The target is an Hpt domain-containing protein from a Planctomycetales bacterium.

Target sequence: MTTTTTDAPIYSTLADDPDWAELVEMFVDDVPDRIATIEHSYTSGDRESLRRVAHQLKGAAGSYGFDSVTDVAAQLERAIDTAEPADVIDQATERLIATCQRLRSGTPQ

Starting nanobody (VHH), numbered sequentially rather than by an antibody scheme: DVQLQESGGGLVQAGGSLRLSCAASGSLFDMKMVGWWRQAPGKEREFVARILKDGDIKLADSVKGRFTISIDSAENTLALQMNRLKPEDTAVYYCFANYWFLYWGQGTQVTVSS

A model of the two together, with the target as the first chain:
Amino acid sequence: MTTTTTDAPIYSTLADDPDWAELVEMFVDDVPDRIATIEHSYTSGDRESLRRVAHQLKGAAGSYGFDSVTDVAAQLERAIDTAEPADVIDQATERLIATCQRLRSGTPQ
Amino acid sequence: DVQLQESGGGLVQAGGSLRLSCAASGSLFDMKMVGWWRQAPGKEREFVARILKDGDIKLADSVKGRFTISIDSAENTLALQMNRLKPEDTAVYYCFANYWFLYWGQGTQVTVSS
Repeated sequence: MTTTTTDAPIYSTLADDPDWAELVEMFVDDVPDRIATIEHSYTSGDRESLRRVAHQLKGAAGSYGFDSVTDVAAQLERAIDTAEPADVIDQATERLIATCQRLRSGTPQ
Repeated sequence: DVQLQESGGGLVQAGGSLRLSCAASGSLFDMKMVGWWRQAPGKEREFVARILKDGDIKLADSVKGRFTISIDSAENTLALQMNRLKPEDTAVYYCFANYWFLYWGQGTQVTVSS
């Protein structure tokens, strides 16, 4: 049985606050560059860089109202910090990328 | 990490002026956005002004025509010139910078007496 991944959009809890909307939009607009950094660090075997971008996302995403990113970024950072097997790090990296790809600015309604 | 330190706050009479400064440990020109928020007693913090990396400036409606935001490249400081101050401008003013993280200063108190 193949599992299907959800690609439902993830919206910020702060997106309907007019003082935060521009900051949320700027965070989301930068996400493709962060994904590219994750992918490069991963494929080059650069675990220090991979850990660093996971740490940055863990620290930043909650401030912009994206706790789901915080959770998956923390999983990847911890997997690297505790030297988990490669397949655990692979899966955590893929979850972080997939979650980041779902981020949207604005509101769903 | 970027560290931000505000200065220039104080007590001023309504109609007066103050100039706030924010010194940064990293280059402000590397930031995607720099600016000022404020928080009055008993209220939520609110946006005041910001500059984008491309130089685009936005001010809150409540301060348009009275406040000016600028960057001093030689001193790597962000400034907020506040003119024709009103009692409702009384607040703690926070410098912020945004590249990937939001970096906040400790705040500087501005008090406008009637």

All structures and binding changes here are computed, not measured, and reflect how a predictive model judges each variant's interface.

The first variant is p.Leu52His/p.Lys58Arg, both in the binder's CDR2. Leu52 rests against target Met26, and Lys58 grazes target Glu22. The predicted binding outcome, compared with the starting design, is a loss. The model cannot place this variant with confidence, so its contacts are unknown. A polar histidine may suit the methionine less well than leucine does, but either mutation could be responsible. The starting design remains the current lead.

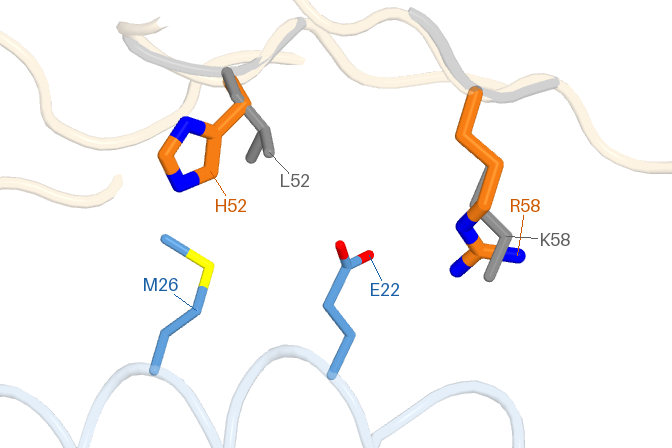
Close-up of p.Leu52His/p.Lys58Arg laid onto the earlier design's pose, with old side chains in gray, new ones in orange, and target Glu22 and Met26 in blue. The close-ups each come from a single predicted structure, whose polar contacts are dashed; the text follows the consensus of the predictions, so the two can differ.

Next is p.Phe96Trp/p.Phe101Tyr, in CDR3. Binder Phe96 only brushes target Leu23, while Phe101 lies along a target helix at Gln56, Gly59 and Ala60. Modelling against the target places the pair far below the current lead. No reliable pose emerges. Both mutations enlarge an aromatic side chain, so crowding is plausible, though it cannot be assigned to one position.

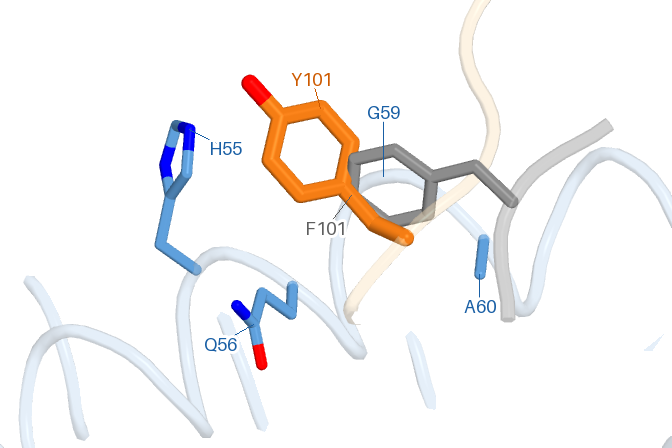
The p.Phe101Tyr site, with target His55, Gln56, Gly59 and Ala60.

In p.Arg50Ala/p.Leu102Ile, the binder residues replaced are Arg50 of CDR2, which forms a salt bridge with target Glu22, and Leu102 of CDR3, which sits against target Trp20 and Tyr64. Once these mutations are made, the binder is predicted to hold the target far more loosely than the current lead does. Its placement is uncertain. Alanine cannot keep the salt bridge, and isoleucine branches closer to the backbone than leucine, so lost charge, altered shape or both may matter.

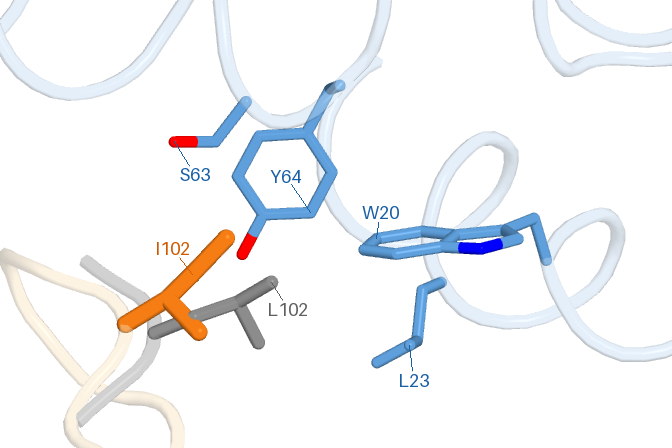
The p.Leu102Ile mutation laid onto the earlier design's pose, near target Trp20, Leu23, Ser63 and Tyr64.

The single mutation p.Leu102Arg replaces the same binder leucine beside target Trp20 and Tyr64. Predicted effect on the binder: binding sharply down versus the current lead. There is no trustworthy pose to inspect. A long, charged side chain is probably a poor substitute for a compact hydrophobic one against these two rings. None of the mutations so far is carried forward.

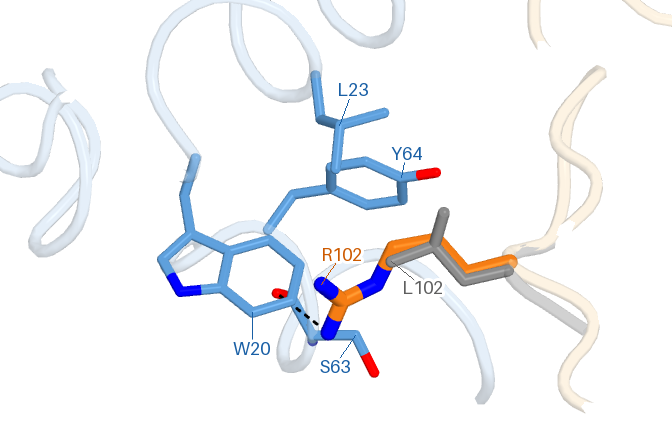
The p.Leu102Arg site, with target Trp20, Leu23, Ser63 and Tyr64.

The mutation p.Asn98Gln lengthens a CDR3 side chain by one methylene. Binder Asn98 touches target Leu23 and hydrogen-bonds to target Tyr64. With this change, the predicted affinity for the target rises above that of the current lead. Gln98 keeps both interactions, adds a hydrogen bond to the Leu23 backbone and also presses against Tyr64. The extra reach seems to let the amide link two target helices more fully. This variant becomes the current lead.

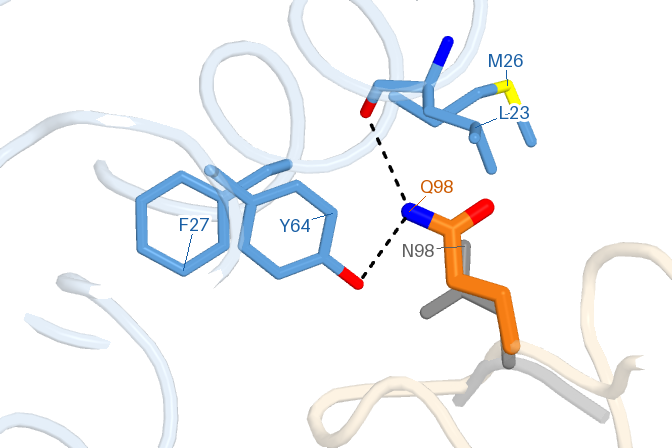
The p.Asn98Gln site, with target Leu23, Met26, Phe27 and Tyr64.

The variant p.Trp100Phe/p.Phe101Asn changes neighbouring CDR3 aromatics. In the current lead, Trp100 contacts target Phe27, Asp30, Arg34, Gln56, Leu57 and Ala60. It also hydrogen-bonds to the Gln56 backbone and, through its own backbone, to target Tyr64. Binder Phe101 covers target Gln56, Gly59 and Ala60. Versus the current lead, this variant is predicted to be the stronger binder.

Phe100 retains the same neighbours and the Tyr64 bond but loses the bond to Gln56, and Asn101 only skims Gln56, Gly59, Ala60 and Tyr64. These lighter contacts do not explain the gain, although less bulk might help the loop settle. Both mutations are carried forward.

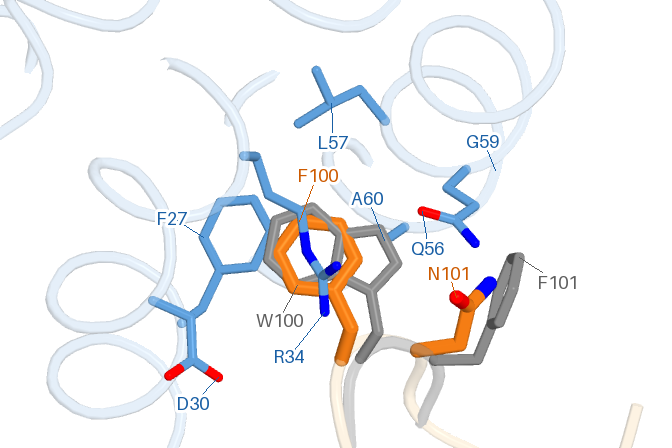
The p.Trp100Phe/p.Phe101Asn pair, with target Phe27, Asp30, Arg34, Gln56, Leu57, Gly59 and Ala60.

With p.Phe100Leu, an aliphatic side chain replaces the binder ring that nestles among target Phe27, Asp30, Arg34, Gln56, Leu57 and Ala60. The computed outcome, taking the current lead as the reference, is a loss of binding. Leu100 makes only a backbone hydrogen bond to Arg34, and binder Lys32 in CDR1 no longer leans on target Asp30. Leucine may lack the broad, flat face that suits this patch. Phe100 stays.

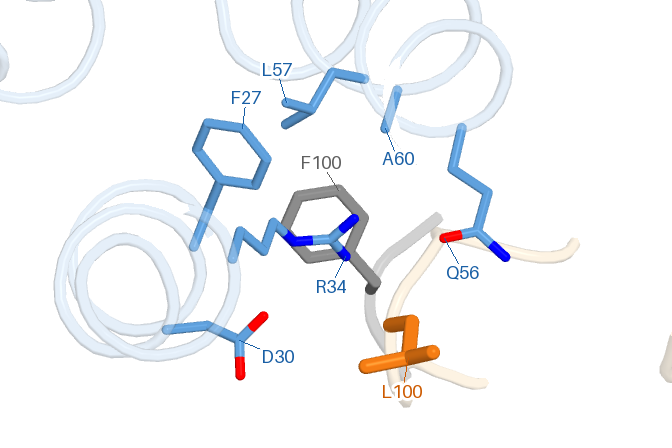
The p.Phe100Leu site, with target Phe27, Asp30, Arg34, Gln56, Leu57 and Ala60.

The mutation p.Arg50Gln puts a neutral amide in place of the binder arginine paired with target Glu22. The prediction ranks it below the current lead. Gln50 hydrogen-bonds to Glu22, and binder Lys58 picks up a salt bridge with that glutamate. The two together apparently fail to make up for the arginine, suggesting that it matters where the positive charge comes from. Arg50 is retained.

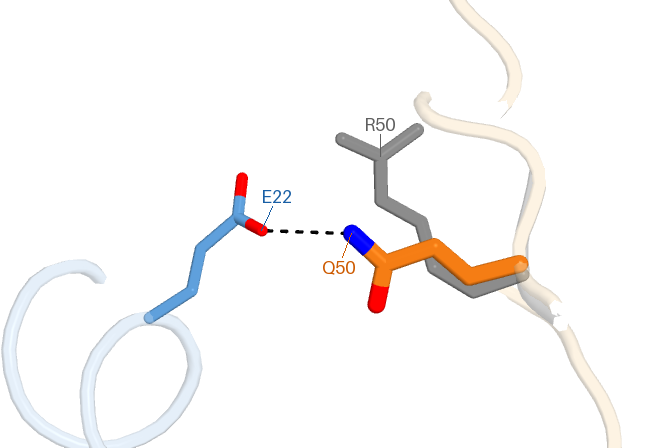
The p.Arg50Gln site beside target Glu22.

The variant p.Arg50Ile/p.Leu52Thr alters two CDR2 contacts, the Arg50 salt bridge to target Glu22 and the Leu52 contact with target Met26. With both mutations in place, the binder is expected to bind much more loosely than the current lead. The model finds no convincing arrangement for the complex. Isoleucine offers the glutamate no polar partner, and threonine offers the methionine less hydrophobic surface, so each could contribute. Neither is kept.

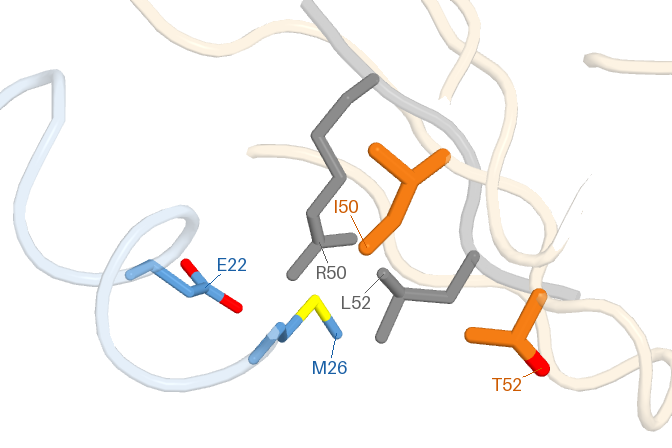
The p.Arg50Ile/p.Leu52Thr pair, with target Glu22 and Met26.

In CDR3, p.Tyr99Leu/p.Leu102Phe replaces Tyr99, which lightly touches target Asp30 and Arg34, and Leu102, which now sits against target Trp20, Leu23 and Tyr64. Modelled effect of the pair: binding down relative to the current lead. Leu99 has no consistent target contact, and Phe102 merely grazes Tyr64. Binder Gln98 also loses its packing against Tyr64, although Lys32 gains a hydrogen bond to the backbone of target Met26. The phenyl ring may fit poorly in the space leucine occupied, but an effect from position 99 cannot be excluded. The pair is set aside.

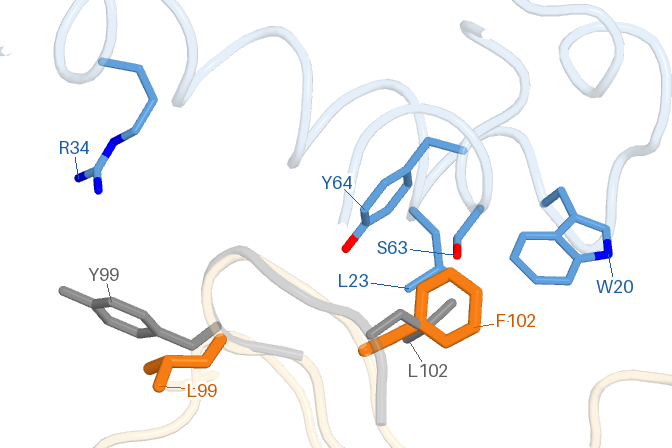
The p.Tyr99Leu/p.Leu102Phe pair, with target Trp20, Leu23, Arg34, Ser63 and Tyr64.

The variant p.Phe100Tyr/p.Leu102Arg adds a hydroxyl to the binder ring lying between target Phe27, Arg34 and Gln56, and replaces the leucine against target Trp20, Leu23 and Tyr64. With these mutations, the computed affinity falls far below that of the current lead. No dependable pose is available. Arginine at 102 was already strongly disfavored alone and could account for the result, so little can be inferred about tyrosine at 100.

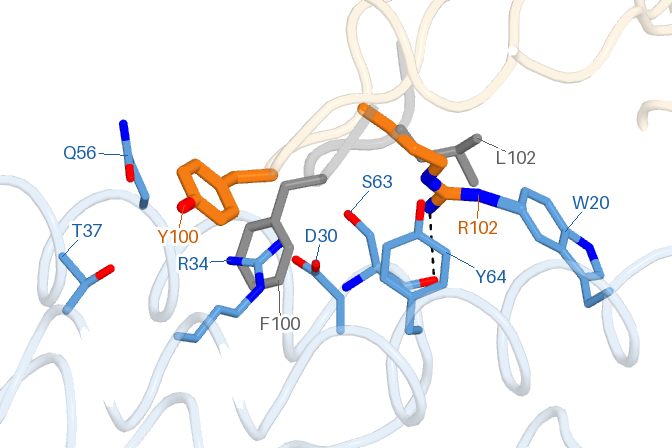
The p.Phe100Tyr/p.Leu102Arg pair, with target Trp20, Asp30, Arg34, Thr37, Gln56, Ser63 and Tyr64.

Next, p.Phe100Leu/p.Asn101Leu places two leucines in CDR3. Binder Phe100 spans the target patch around Phe27, Arg34 and Leu57, while Asn101 makes glancing contact with target Gln56, Gly59, Ala60 and Tyr64. Against the current lead, the model suggests this is the weaker binder.

Leu100 keeps Phe27, Arg34, Gln56 and the backbone bond to Tyr64, but no longer reaches target Asp30, Leu57 or Ala60. Leu101 rests on Ala60, and a close approach of like charges between binder Glu44 and target Asp17 disappears. Since p.Phe100Leu also lost ground alone, the missing ring is a likely cause. The current lead is unchanged.

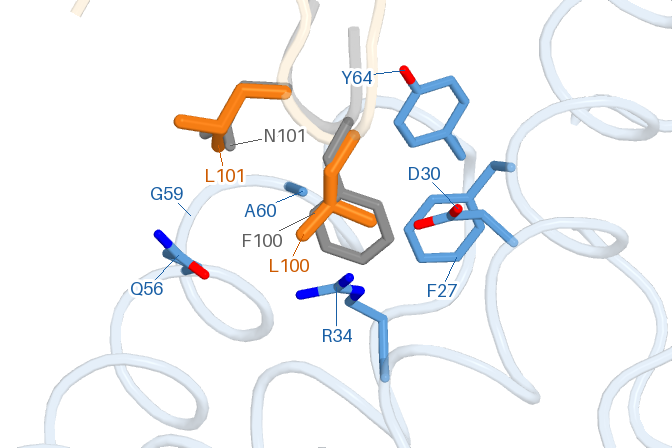
The p.Phe100Leu/p.Asn101Leu pair, with target Phe27, Asp30, Arg34, Gln56, Gly59, Ala60 and Tyr64.

The variant p.Leu52Ile/p.Phe100Asp changes the binder leucine on target Met26 and the ring whose target neighbours include Phe27, Asp30 and Arg34. Compared with the current lead, the predicted binding outcome is a loss. Ile52 only brushes target Glu22 and Met26, and Asp100 makes just a backbone hydrogen bond to Arg34, with no salt bridge. Binder Lys32 loses contact with Met26, and framework Phe47 loses its backbone hydrogen bond to target Asp19. A small carboxylate is probably ill suited to a partly hydrophobic patch that already contains Asp30, though isoleucine may share the cost. Both mutations are dropped.

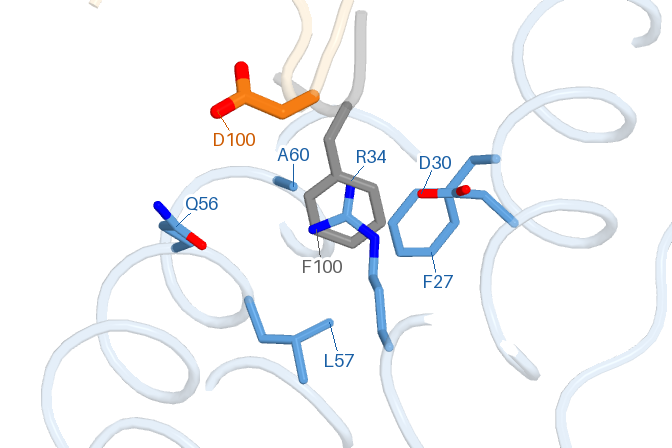
The p.Phe100Asp site, with target Phe27, Asp30, Arg34, Gln56, Leu57 and Ala60.

The mutation p.Arg50Tyr exchanges the binder's salt-bridge partner for target Glu22 for a phenol. Modelling puts it far below the current lead. Tyr50 lies against Glu22 and hydrogen-bonds to it, but contacts vanish elsewhere: binder Lys32 with target Met26, binder Met33 with Glu22, and the hydrogen bond from binder Gln98 to the target Leu23 backbone. Besides lacking the charge, the rigid ring may shift the binder enough to disturb CDR1 and CDR3. Arg50 stays.

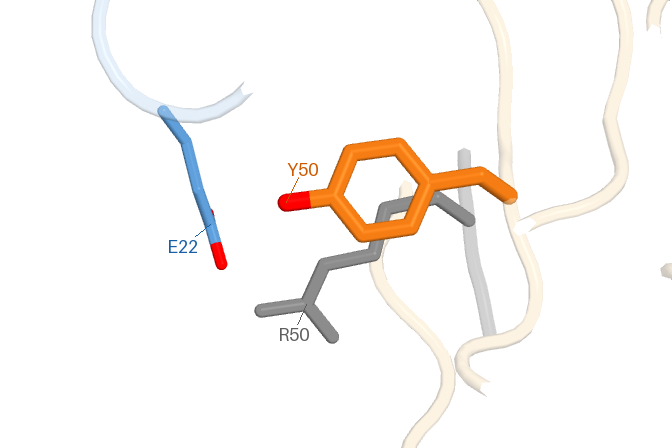
The p.Arg50Tyr site beside target Glu22.

The variant p.Gln98Asp/p.Phe100Trp revisits two CDR3 positions. Binder Gln98 touches and hydrogen-bonds to both target Leu23 and Tyr64, and Phe100 contacts target Phe27, Asp30, Arg34, Gln56, Leu57 and Ala60. Once both mutations are made, the binder is predicted to hold the target more tightly than the current lead does.

Asp98 still touches Leu23 and Tyr64 but hydrogen-bonds only to Tyr64, and Trp100 shows just a backbone hydrogen bond to Arg34. Binder Asn101 gains a hydrogen bond to target Ser63. Binder Lys32 loses its contacts with target Met26 and Asp30, including the salt bridge, and ends up near the like charge of Arg34. The Ser63 bond may help, but the contacts do not account for the gain. The pair is carried forward as the current lead.

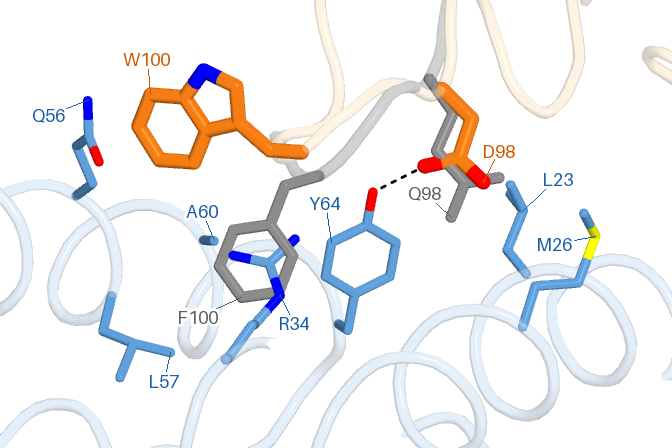
The p.Gln98Asp/p.Phe100Trp pair, with target Leu23, Met26, Arg34, Gln56, Leu57, Ala60 and Tyr64.

The mutation p.Leu102Pro replaces the binder leucine that, in this lead, rests on target Trp20 and Leu23. With proline there, the expected affinity falls steeply from that of the current lead. Pro102 contacts target Ala60 and Tyr64 instead. Binder Asp98 loses its packing against Leu23 and Tyr64, and Asn101 comes off Ala60. Binder Trp37 and Phe96 now meet Leu23, and Lys32 regains its salt bridge with target Asp30. Proline's constrained backbone probably reshapes CDR3 at a cost these new contacts cannot offset. Leu102 is retained.

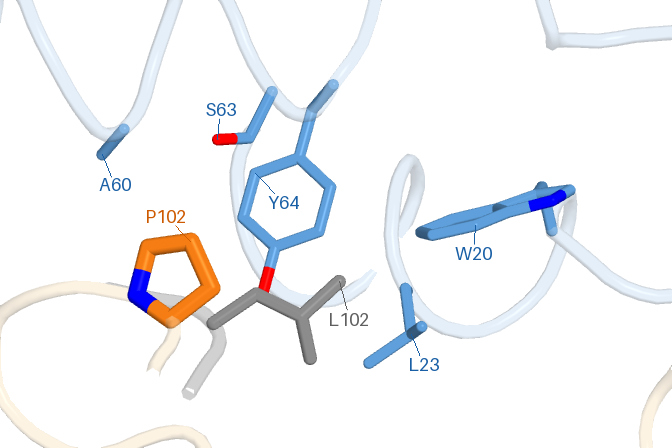
The p.Leu102Pro site, with target Trp20, Leu23, Ala60, Ser63 and Tyr64.

The best design overall is the lead produced by p.Gln98Asp/p.Phe100Trp. Because position 100 has returned to tryptophan, it differs from the start only by p.Asn98Asp/p.Phe101Asn. It is predicted to bind far better than the starting nanobody, and its interface is modelled with confidence.

Final sequence: DVQLQESGGGLVQAGGSLRLSCAASGSLFDMKMVGWWRQAPGKEREFVARILKDGDIKLADSVKGRFTISIDSAENTLALQMNRLKPEDTAVYYCFADYWNLYWGQGTQVTVSS

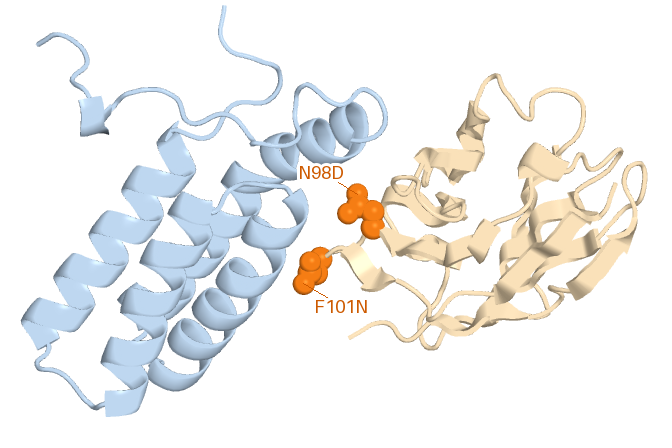
The whole final complex, with the target in pale blue, the binder in pale orange and the side chains that differ from the start as orange spheres.

For this target, the predictions favor arginine at binder position 50, paired with target Glu22, and leucine at 102, against target Trp20 and Leu23. Every variant that replaces either one fares worse. They also favor an aromatic at 100, with phenylalanine and tryptophan both appearing in improved designs, although the ring's modelled contacts vary. Position 98 suits a polar side chain that lies against target Leu23 and Tyr64 and hydrogen-bonds to the tyrosine: glutamine, or aspartate together with Trp100. At 101, the best design has a small polar asparagine by target Ala60 and Ser63, a choice never tested alone.

The rest of the modelled interface is largely hydrophobic on the binder's side. Met33 meets target Glu22, Leu23 and Met26, Leu52 meets Met26, and framework Trp37 and Phe47 cover the region of target Asp19 and Trp20. The predictions argue most directly against glutamine or tyrosine at 50, arginine or proline at 102, and leucine at 100. Aspartate at 100, replacements for Leu52 and larger rings at 96 and 101 also look unfavorable, but that evidence comes only from paired mutations.